A nanobody against a Bacillales multi-ubiquitin domain-containing protein

A surface that mixes charged and hydrophobic groups poses a double problem for a binder. Nonpolar side chains reward being covered, but any charged group covered along with them loses water and needs a new partner. The site considered here, on a multi-ubiquitin domain-containing protein from Bacillales, is such a surface, formed from strands, loops and a short stretch of helix. The binder is a nanobody, a single antibody domain with three binding loops, CDR1, CDR2 and CDR3.

Target sequence: MQEEKKEHQVQIYLNSRPRIVDKEKLSFRDVIVLYYGSYDENPNVAYTVSHKRNEHTPSVSMVDGDEVQVKEGMMFSVSKTDKS

Starting nanobody: QVQLVESGGGSAQPGGSLRLSCAVSGSISIIYRMGWFRQAPGKQRELVARIGSGGTNRNYADSVKGRFTISRDNGWNTVYLQSNSLKPEDSAVYYCNVRGFDPDSIPLEEYWGQGTQVTVSS

Here is the predicted structure of the unmutated complex.
């Protein structure tokens, strides 16, 4: 079931899953929470986050503290690795 | 049913402090952002402070920077606003706001508290 997008919202993709978000900046940690539901503070967990405007543009990596202004159709890749 | 319970409002002298709290209860899947807005009579509701669920991205209105601090508990169910160096222009109804989402639903969810009055003497 799909609900109506509000005027100041955009649809993005997190590992190909659609998500409606506010038209604002998303931080590295915001992207992780939007995909995984939480951010793990355990130092043995490492996150990899990148984004691109569309299939034809290069990926841009993010690190903790980075932000990106979201645009309609923006595609995020998100993963985590446990180093323990 | 999601409920937001604000507390900590009241009266203060100029230069005083108040600590606002907002506790979230009920069925919300994932909390994405929490924050405080305020509205004085005859004015539009304005953002005061916002914090992301990742805990590091805090945003403040220019009018409160350096005086107000937003924080949240480790359980992510309560958000606080430490309001120091209060001025008469800080008098308003303060509203807790929570943005969340359900992994099985695309739209964001939004919830508002009923508001708590803050009054700073002139």
């Amino acid at each position: 079931m799909q609900e109506e997008k509000k005027e100041h919202q955009v649809q993005i993709y997190l590992n190909s899953r659609p998500r409606i978000v506010d038209k604002e900046k998303l931080s590295f940690r915001d992207v992780i929470v939007l995909y995984y539901g939480s951010y793990d503070e355990n130092p043995n967990v490492a996150y990899t986050v990148s984004h691109k405007r569309n299939e034809h543009t290069p990926s841009v990596s993010m690190v903790d503290g980075d932000e990106v202004q979201v645009k309609e159709g923006m595609m995020f890749s998100v993963s985590k690795t446990d180093k323990s | 049913q999601v409920q937001l319970v604000e507390s900590g409002g009241g009266s203060a002298q100029p230069g005083g402090s108040l600590r606002l709290s907002c506790a979230v209860s009920g069925s919300i899947s994932i909390i994405y952002r929490m924050g405080w807005f305020r509205q004085a009579p005859g004015k539009q509701r304005e953002l005061v402070a916002r914090i992301g669920s990742g805990g590091t991205n805090r945003n403040y209105a220019d009018s409160v920077k350096g005086r107000f601090t937003i924080s949240r508990d480790n359980g992510w169910n309560t958000v606080y606003l430490q309001s120091n160096s209060l001025k008469p222009e800080d008098s308003a109804v303060y509203y807790c706001n929570v943005r969340g989402f359900d992994p099985d639903s695309i739209p964001l969810e939004e919830y508002w508290g009923q508001g708590t009055q803050v009054t700073v003497s002139s």

Residues are numbered sequentially along each chain, not by an antibody convention. All structures and binding effects described here are computed rather than measured, and may be mistaken. Each trial mutates the best design so far, called the baseline, and is compared with it.

At the start, the binder's CDR1 rests against the target's L26, L34 and G37, and its CDR2 meets the helix bearing R29, D30 and V33. CDR3 runs along the target strand from P18 to V21. Binder residues R33, R50 and R99 form salt bridges with the target's acidic side chains.

In the first trial, the N57I variant binds the target much worse, probably. The binder's N57, in CDR2, hydrogen bonds to the target's D30, and with isoleucine there the model finds no reliable way to place the binder. Isoleucine cannot donate that bond, so it presumably leaves a carboxylate facing hydrocarbon. N57 is kept.

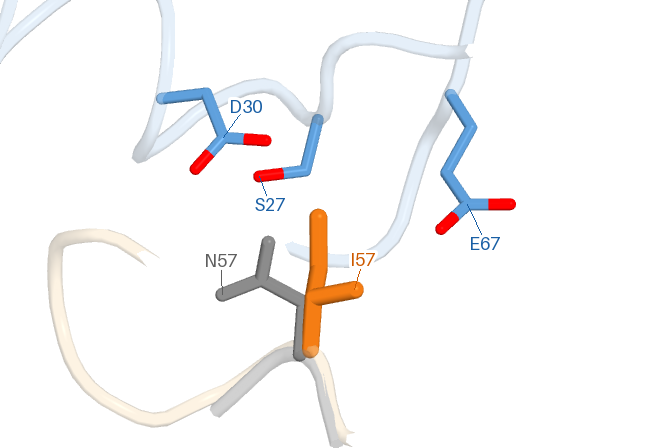
N57I overlaid on the earlier pose near target S27, D30 and E67, with the old side chain gray, the new one orange and target residues blue. Dashes in these pictures mark polar contacts in a single prediction; the text goes by what most predictions agree on, which may be fewer bonds.

The binder is next altered by S53G, and its predicted grip on the target is thereby greatly tightened. The CDR2 serine lies against the target's V33, whereas the glycine hydrogen bonds through its backbone to the target's D30. Removing the side chain plausibly lets the loop settle closer to the helix. Other contacts shift too: the binder's I30 moves from target G37 to L34, and its Y32 gains contact with target V21 and a bond to the D22 backbone, while its G54 gives up a backbone bond to target R29. S53G enters the baseline.

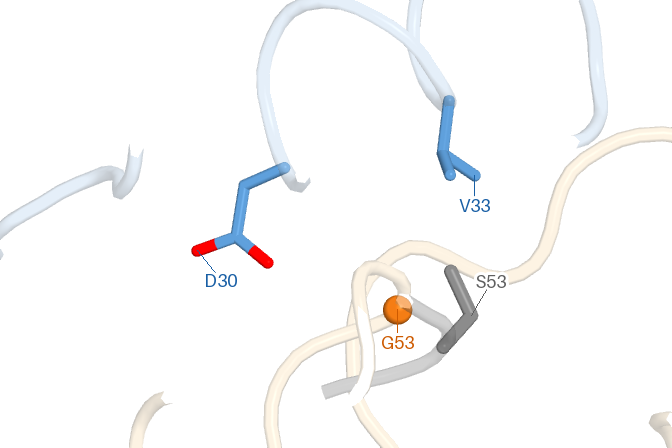
S53G beside target D30 and V33.

In the presence of L108Q, predicted binding appears diminished. The CDR3 leucine only grazes the target's Q9, I20, V21 and D22. Glutamine adds a hydrogen bond to that D22, but the binder's F101 loses contact with target V21. An exposed hydrogen bond competes with water and may not repay the lost packing. Leucine stays.

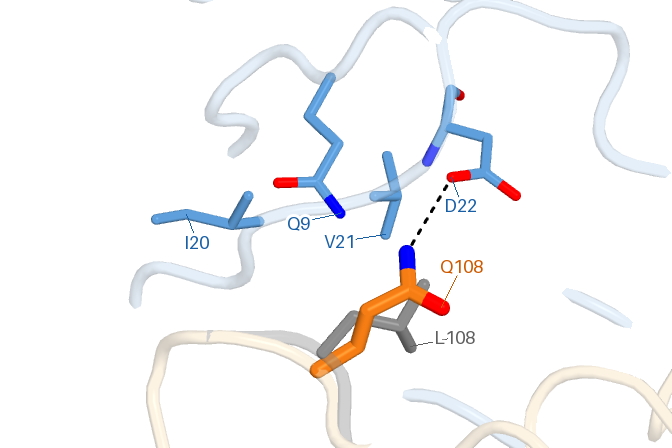
L108Q with target Q9, I20, V21 and D22.

It seems from the prediction that the Y32M/G53D/F101Y variant binds far less strongly than the baseline, and no dependable complex emerges. In the baseline, the binder's Y32 covers target V21, L26 and L34 and hydrogen bonds to E24 and the D22 backbone, while its F101 lies on target R19, V21 and L34. Methionine lacks the ring and hydroxyl of Y32, and G53D brings an acid close to the target's D30. Either could be costly, but the three mutations cannot be judged separately. None is kept.

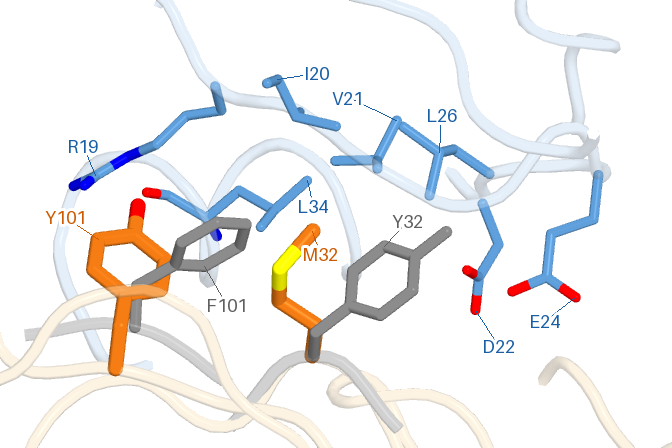
Y32M and F101Y overlaid on the earlier pose, with target R19 to D22, E24, L26 and L34.

The G54A/D102N/S105R substitutions reduce predicted affinity for the target. In CDR2, the baseline's G54 makes a backbone hydrogen bond to target D30, whereas alanine instead touches target R29 and Y39. In CDR3, N102 loses the backbone bond that D102 makes to target R19, although R105 preserves the one made by S105. The binder's Y32 also draws away from target V21 and D22. New contacts, including one from binder N57 to target S27, apparently fail to compensate, and the baseline stands.

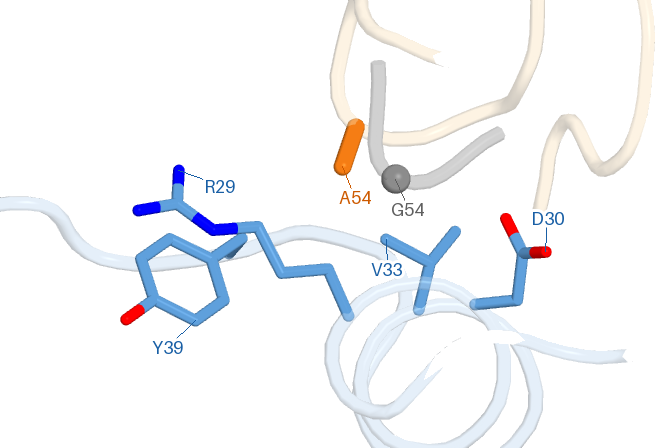
G54A among target R29, D30, V33 and Y39.

The R50Y variant probably binds the target much worse. The binder's R50, in CDR2, forms a salt bridge with the target's E24, and the tyrosine variant has no convincing bound arrangement. A neutral ring is likely a poor substitute for a long cationic side chain reaching toward this acidic loop. Arginine is retained.

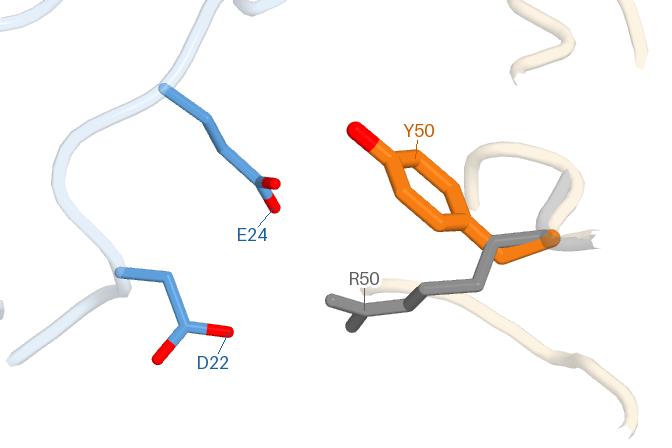
R50Y overlaid on the earlier pose near target D22 and E24.

When the binder is altered by L108E, its computed grip is greatly loosened. The leucine's light contacts with the target strand give way to a complex that cannot be modelled with confidence. Glutamate is shaped much like the glutamine tried here earlier, yet fares worse, which suggests repulsion from the target's nearby D22. The mutation is discarded.

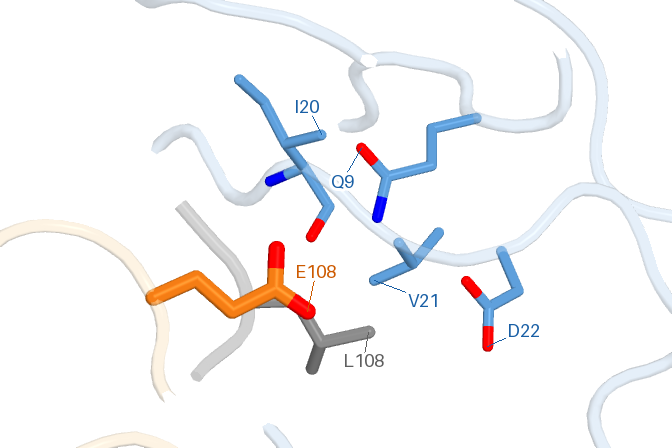
L108E overlaid on the earlier pose, with target Q9, I20, V21 and D22.

With N57T/F101E/I106H present, modelled binding appears sharply diminished, and the binder's position becomes uncertain. Threonine may be too short to replace the binder's N57 in bonding to target D30, and glutamate puts a charge where its F101 covers target V21 and L34. The binder's I106 lies against target E3, P18, R19 and I20 and pairs backbone to backbone with I20, a fit that histidine could disturb. The loss cannot be assigned to any one mutation, and all are dropped.

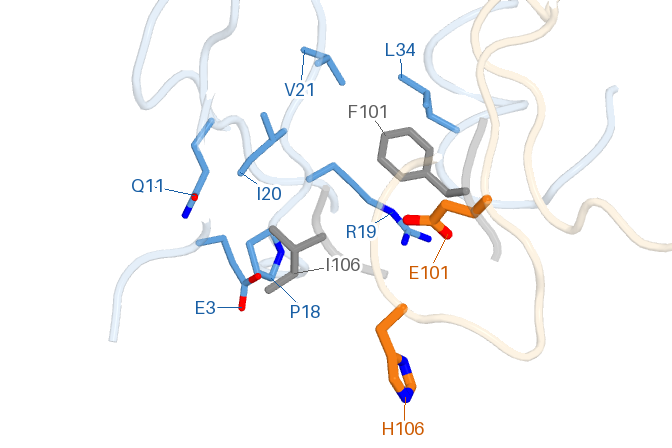
I106H and F101E overlaid on the earlier pose, with target E3, Q11, P18 to V21 and L34.

The T56E variant is predicted to bind far less strongly than the baseline. The CDR2 threonine hydrogen bonds to the target's S27 and rests against its R29. Glutamate might seem a natural partner for that arginine, but no credible complex results. The short hydroxyl side chain probably fits where a longer, charged one does not, particularly with the target's D30 and D64 in the neighbourhood. T56 remains.

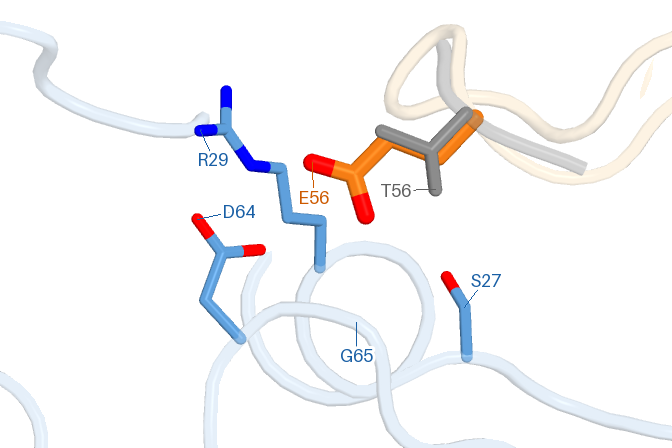
T56E overlaid on the earlier pose near target S27, R29, D64 and G65.

The S29T/Y32Q/G54T substitutions greatly reduce computed affinity, leaving the binding mode unresolved. The binder's S29 merely brushes target G37, so the other two mutations are likelier causes, though neither is isolated. Glutamine removes the Y32 ring from the target's hydrophobic patch, and threonine adds a branched side chain where the binder's G54 backbone approaches target D30. The baseline is unchanged.

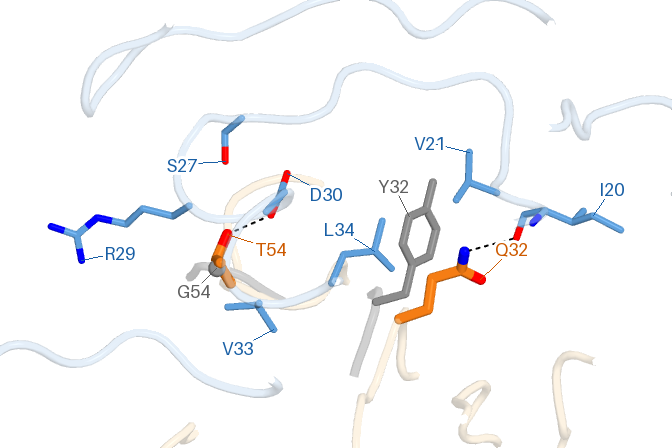
Y32Q and G54T with target I20, V21, S27, R29, D30, V33 and L34.

The G53D/G54L/P103I variant binds the target far worse, probably, and cannot be placed on it reliably. All three original residues bond through their backbones, the two glycines to target D30 and the proline to target R19. Acid and bulk at the glycine positions would be expected to push CDR2 off the helix, while losing proline may loosen CDR3. None of these mutations goes forward.

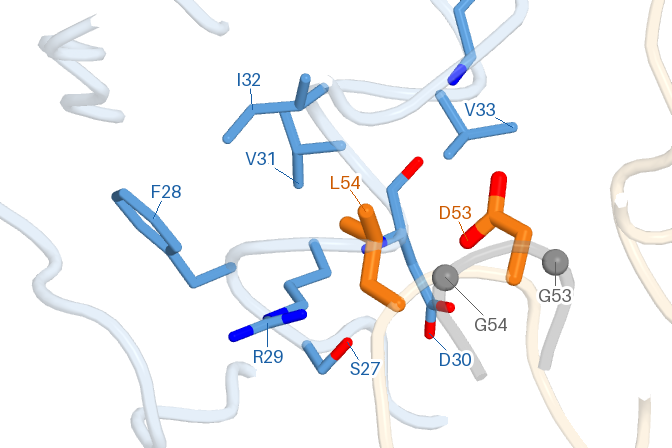
G54L and G53D overlaid on the earlier pose against target residues S27 through L34.

The binder is altered by I30D, and its modelled grip is thereby much loosened. This CDR1 isoleucine sits on the target's V33 and L34, and the aspartate variant finds no well-defined position. The likely reason is that a carboxylate pays to shed its water and receives nothing in return from nonpolar side chains. Isoleucine is kept.

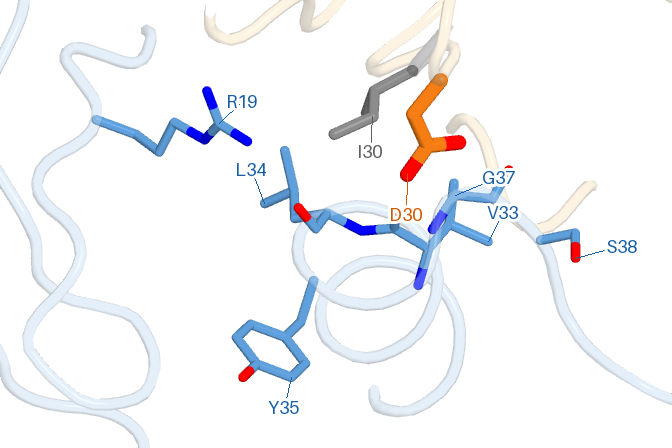
I30D overlaid on the earlier pose near target R19, V33, L34, Y35, G37 and S38.

In the presence of I31F/G54L/F101Y, predicted binding appears greatly diminished, with no trustworthy complex. The binder's I31 has only glancing contact with target V33, its G54 bonds to target D30, and its F101 covers target R19, V21 and L34. Every variant that adds a side chain at binder position 54 has lost ground, which points to crowding there, but always alongside other mutations. The set is rejected.

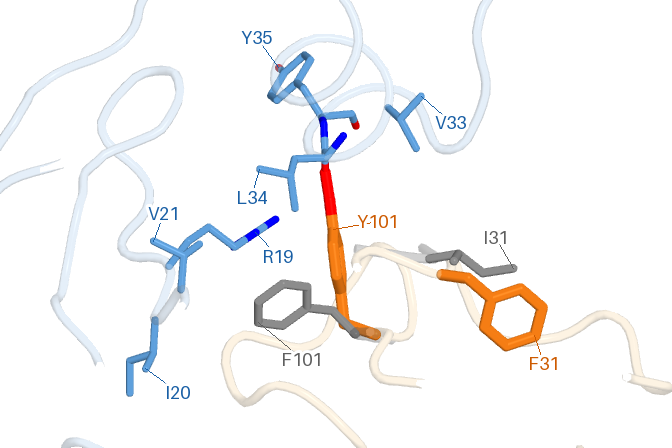
F101Y and I31F with target R19, I20, V21, V33, L34 and Y35.

It seems that the G52A/G53D/F101Y variant binds much less strongly than the baseline, since the computed complex is again unreliable. The binder's G52 just reaches target D30, and its G53 bonds to that residue. Repulsion between the introduced aspartate and target D30 would fit all the G53D variants, although the added methyl at 52 and hydroxyl at 101 are not tested separately. The baseline holds.

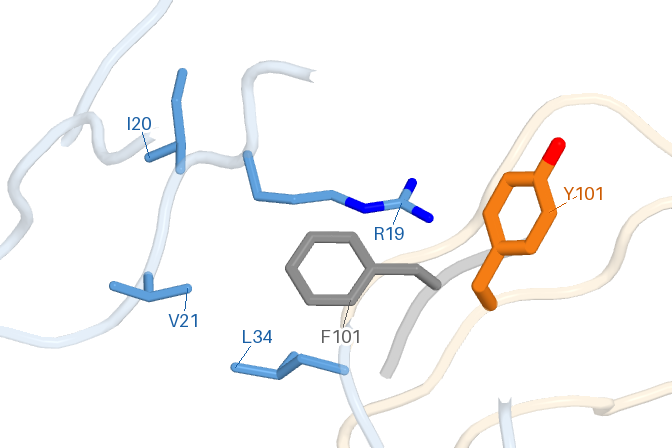
F101Y overlaid on the earlier pose, with target R19, I20, V21 and L34.

The G55E substitution strongly reduces predicted affinity. The binder's G55 makes only marginal contact with target D30, so lost contacts do little to explain why the variant has no assured place on the target. Glycine may permit a CDR2 turn that glutamate resists, or the negative charge may be unwelcome near an acidic surface. G55 stays.

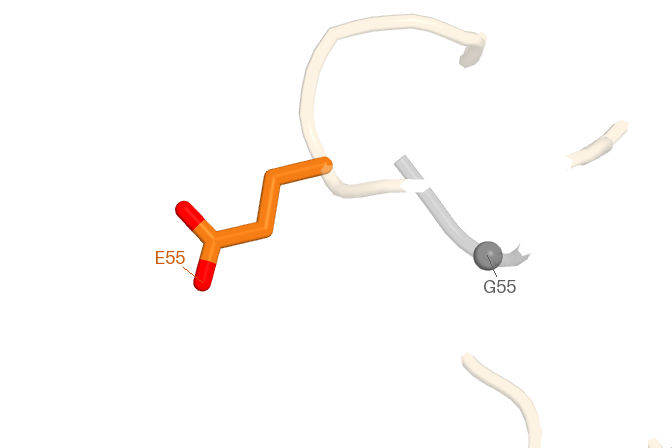
G55E overlaid on the earlier pose, with no target residue near enough to be drawn.

The G52S variant binds the target better, probably. Where glycine hardly reaches the target's D30, serine hydrogen bonds to it, and the binder's N57 gains a bond to target E67. Binder residues I30, Y32 and R33 lose contacts with target V33, L26 and the K25 backbone, respectively. A small, neutral donor evidently suits the carboxylate well enough to outweigh these losses. G52S joins S53G in the baseline.

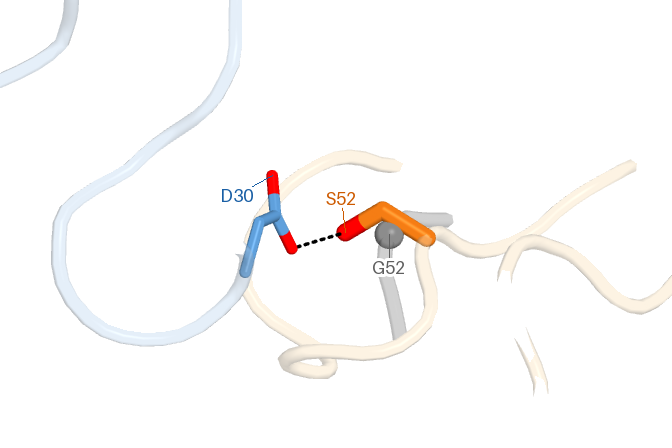
G52S beside target D30.

The binder is then altered by R99K/F101Y/P107G, and its predicted grip is tightened. In CDR3, lysine preserves the arginine's salt bridge to target D22. Tyrosine keeps the phenylalanine's contacts with target R19 and L34, and trades packing on I20 and V21 for a hydrogen bond to the I20 backbone. Glycine, like the proline before it, only skims the target. Elsewhere, binder I30 regains target V33 and binder N57 bonds to target D30, while binder D102, P103 and I106 lose contacts with target R19.

The tyrosine's new bond is an attractive explanation, but the gain belongs to the three mutations together. The result does suggest that the earlier F101Y variants suffer from their accompanying mutations. All three are carried forward.

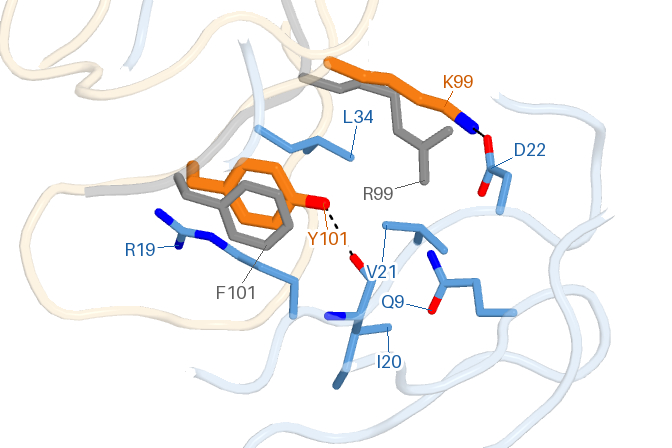
F101Y and R99K with target Q9, R19 to D22 and L34.

With N57I introduced into this baseline, computed binding appears greatly diminished. The binder's asparagine now bonds to both D30 and E67 of the target, and isoleucine again leaves the complex ill-defined. The gains made elsewhere apparently cannot replace a polar group between these acids. N57 is retained.

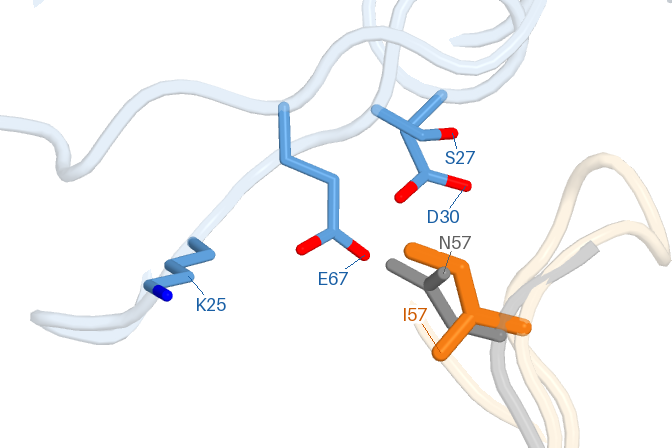
N57I overlaid on the earlier pose near target K25, S27, D30 and E67.

The N57I/G100A/E109D variant is expected to bind far less strongly than the baseline, and yields no reliable complex. The binder's G100 has no consistent target contact, and its E109 lies near the like-charged target E3, a pairing that aspartate would shorten but not neutralize. Since N57I alone causes a large predicted loss, little can be learned about the other two mutations. None is adopted.

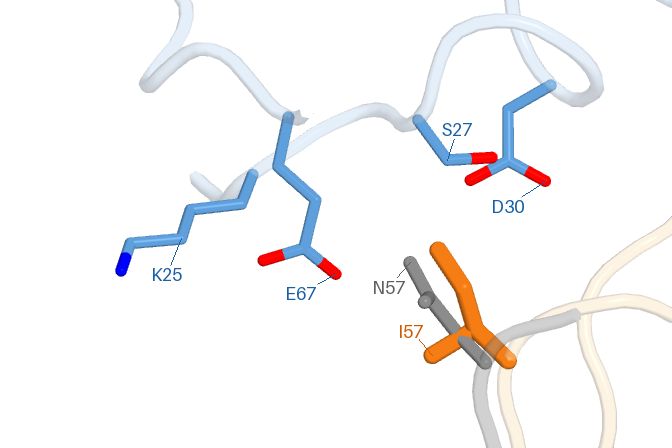
N57I from the triple variant, overlaid on the earlier pose near target K25, S27, D30 and E67.

The best design overall carries G52S/S53G/R99K/F101Y/P107G. It is predicted to bind far better than the starting nanobody, and its interface is modelled with confidence.

Final nanobody: QVQLVESGGGSAQPGGSLRLSCAVSGSISIIYRMGWFRQAPGKQRELVARISGGGTNRNYADSVKGRFTISRDNGWNTVYLQSNSLKPEDSAVYYCNVKGYDPDSIGLEEYWGQGTQVTVSS

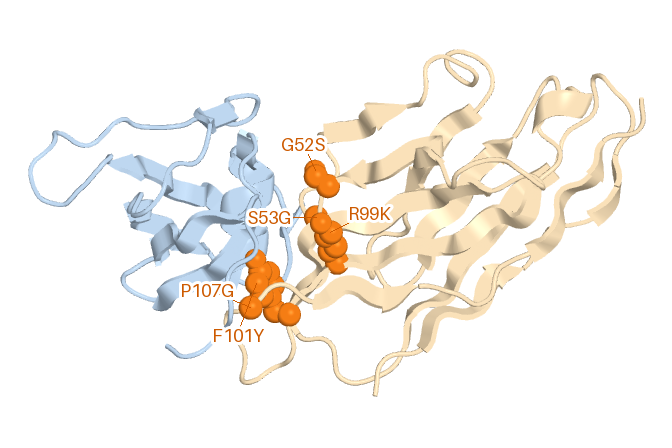
The whole final complex, with the target pale blue, the binder pale orange and side chains that differ from the start as orange spheres.

The predictions favor a binder that meets the target's D30 with a compact, uncharged CDR2. That means small hydrogen-bond donors at binder positions 52 and 57, glycines at 53 to 55, and threonine at 56 to meet target S27. The target's D22 and E24 are matched by positive side chains at binder positions 33, 50 and 99. Its hydrophobic patch of V21, L26, V33 and L34 is covered by an aliphatic residue at binder position 30 and aromatic rings at 32 and 101, where tyrosine can also hydrogen bond. The binder's I106 holds CDR3 against the target strand at I20, and leucine is preferred to glutamine or glutamate at binder position 108.

The predictions disfavor new acids at binder positions 30, 55, 56 and 108, a nonpolar side chain at 57, and loss of the positive charge at 50. On weaker evidence from combined mutations, they also disfavor an acid at 53, added bulk at 54, and removal of the aromatic ring at 32 or 101.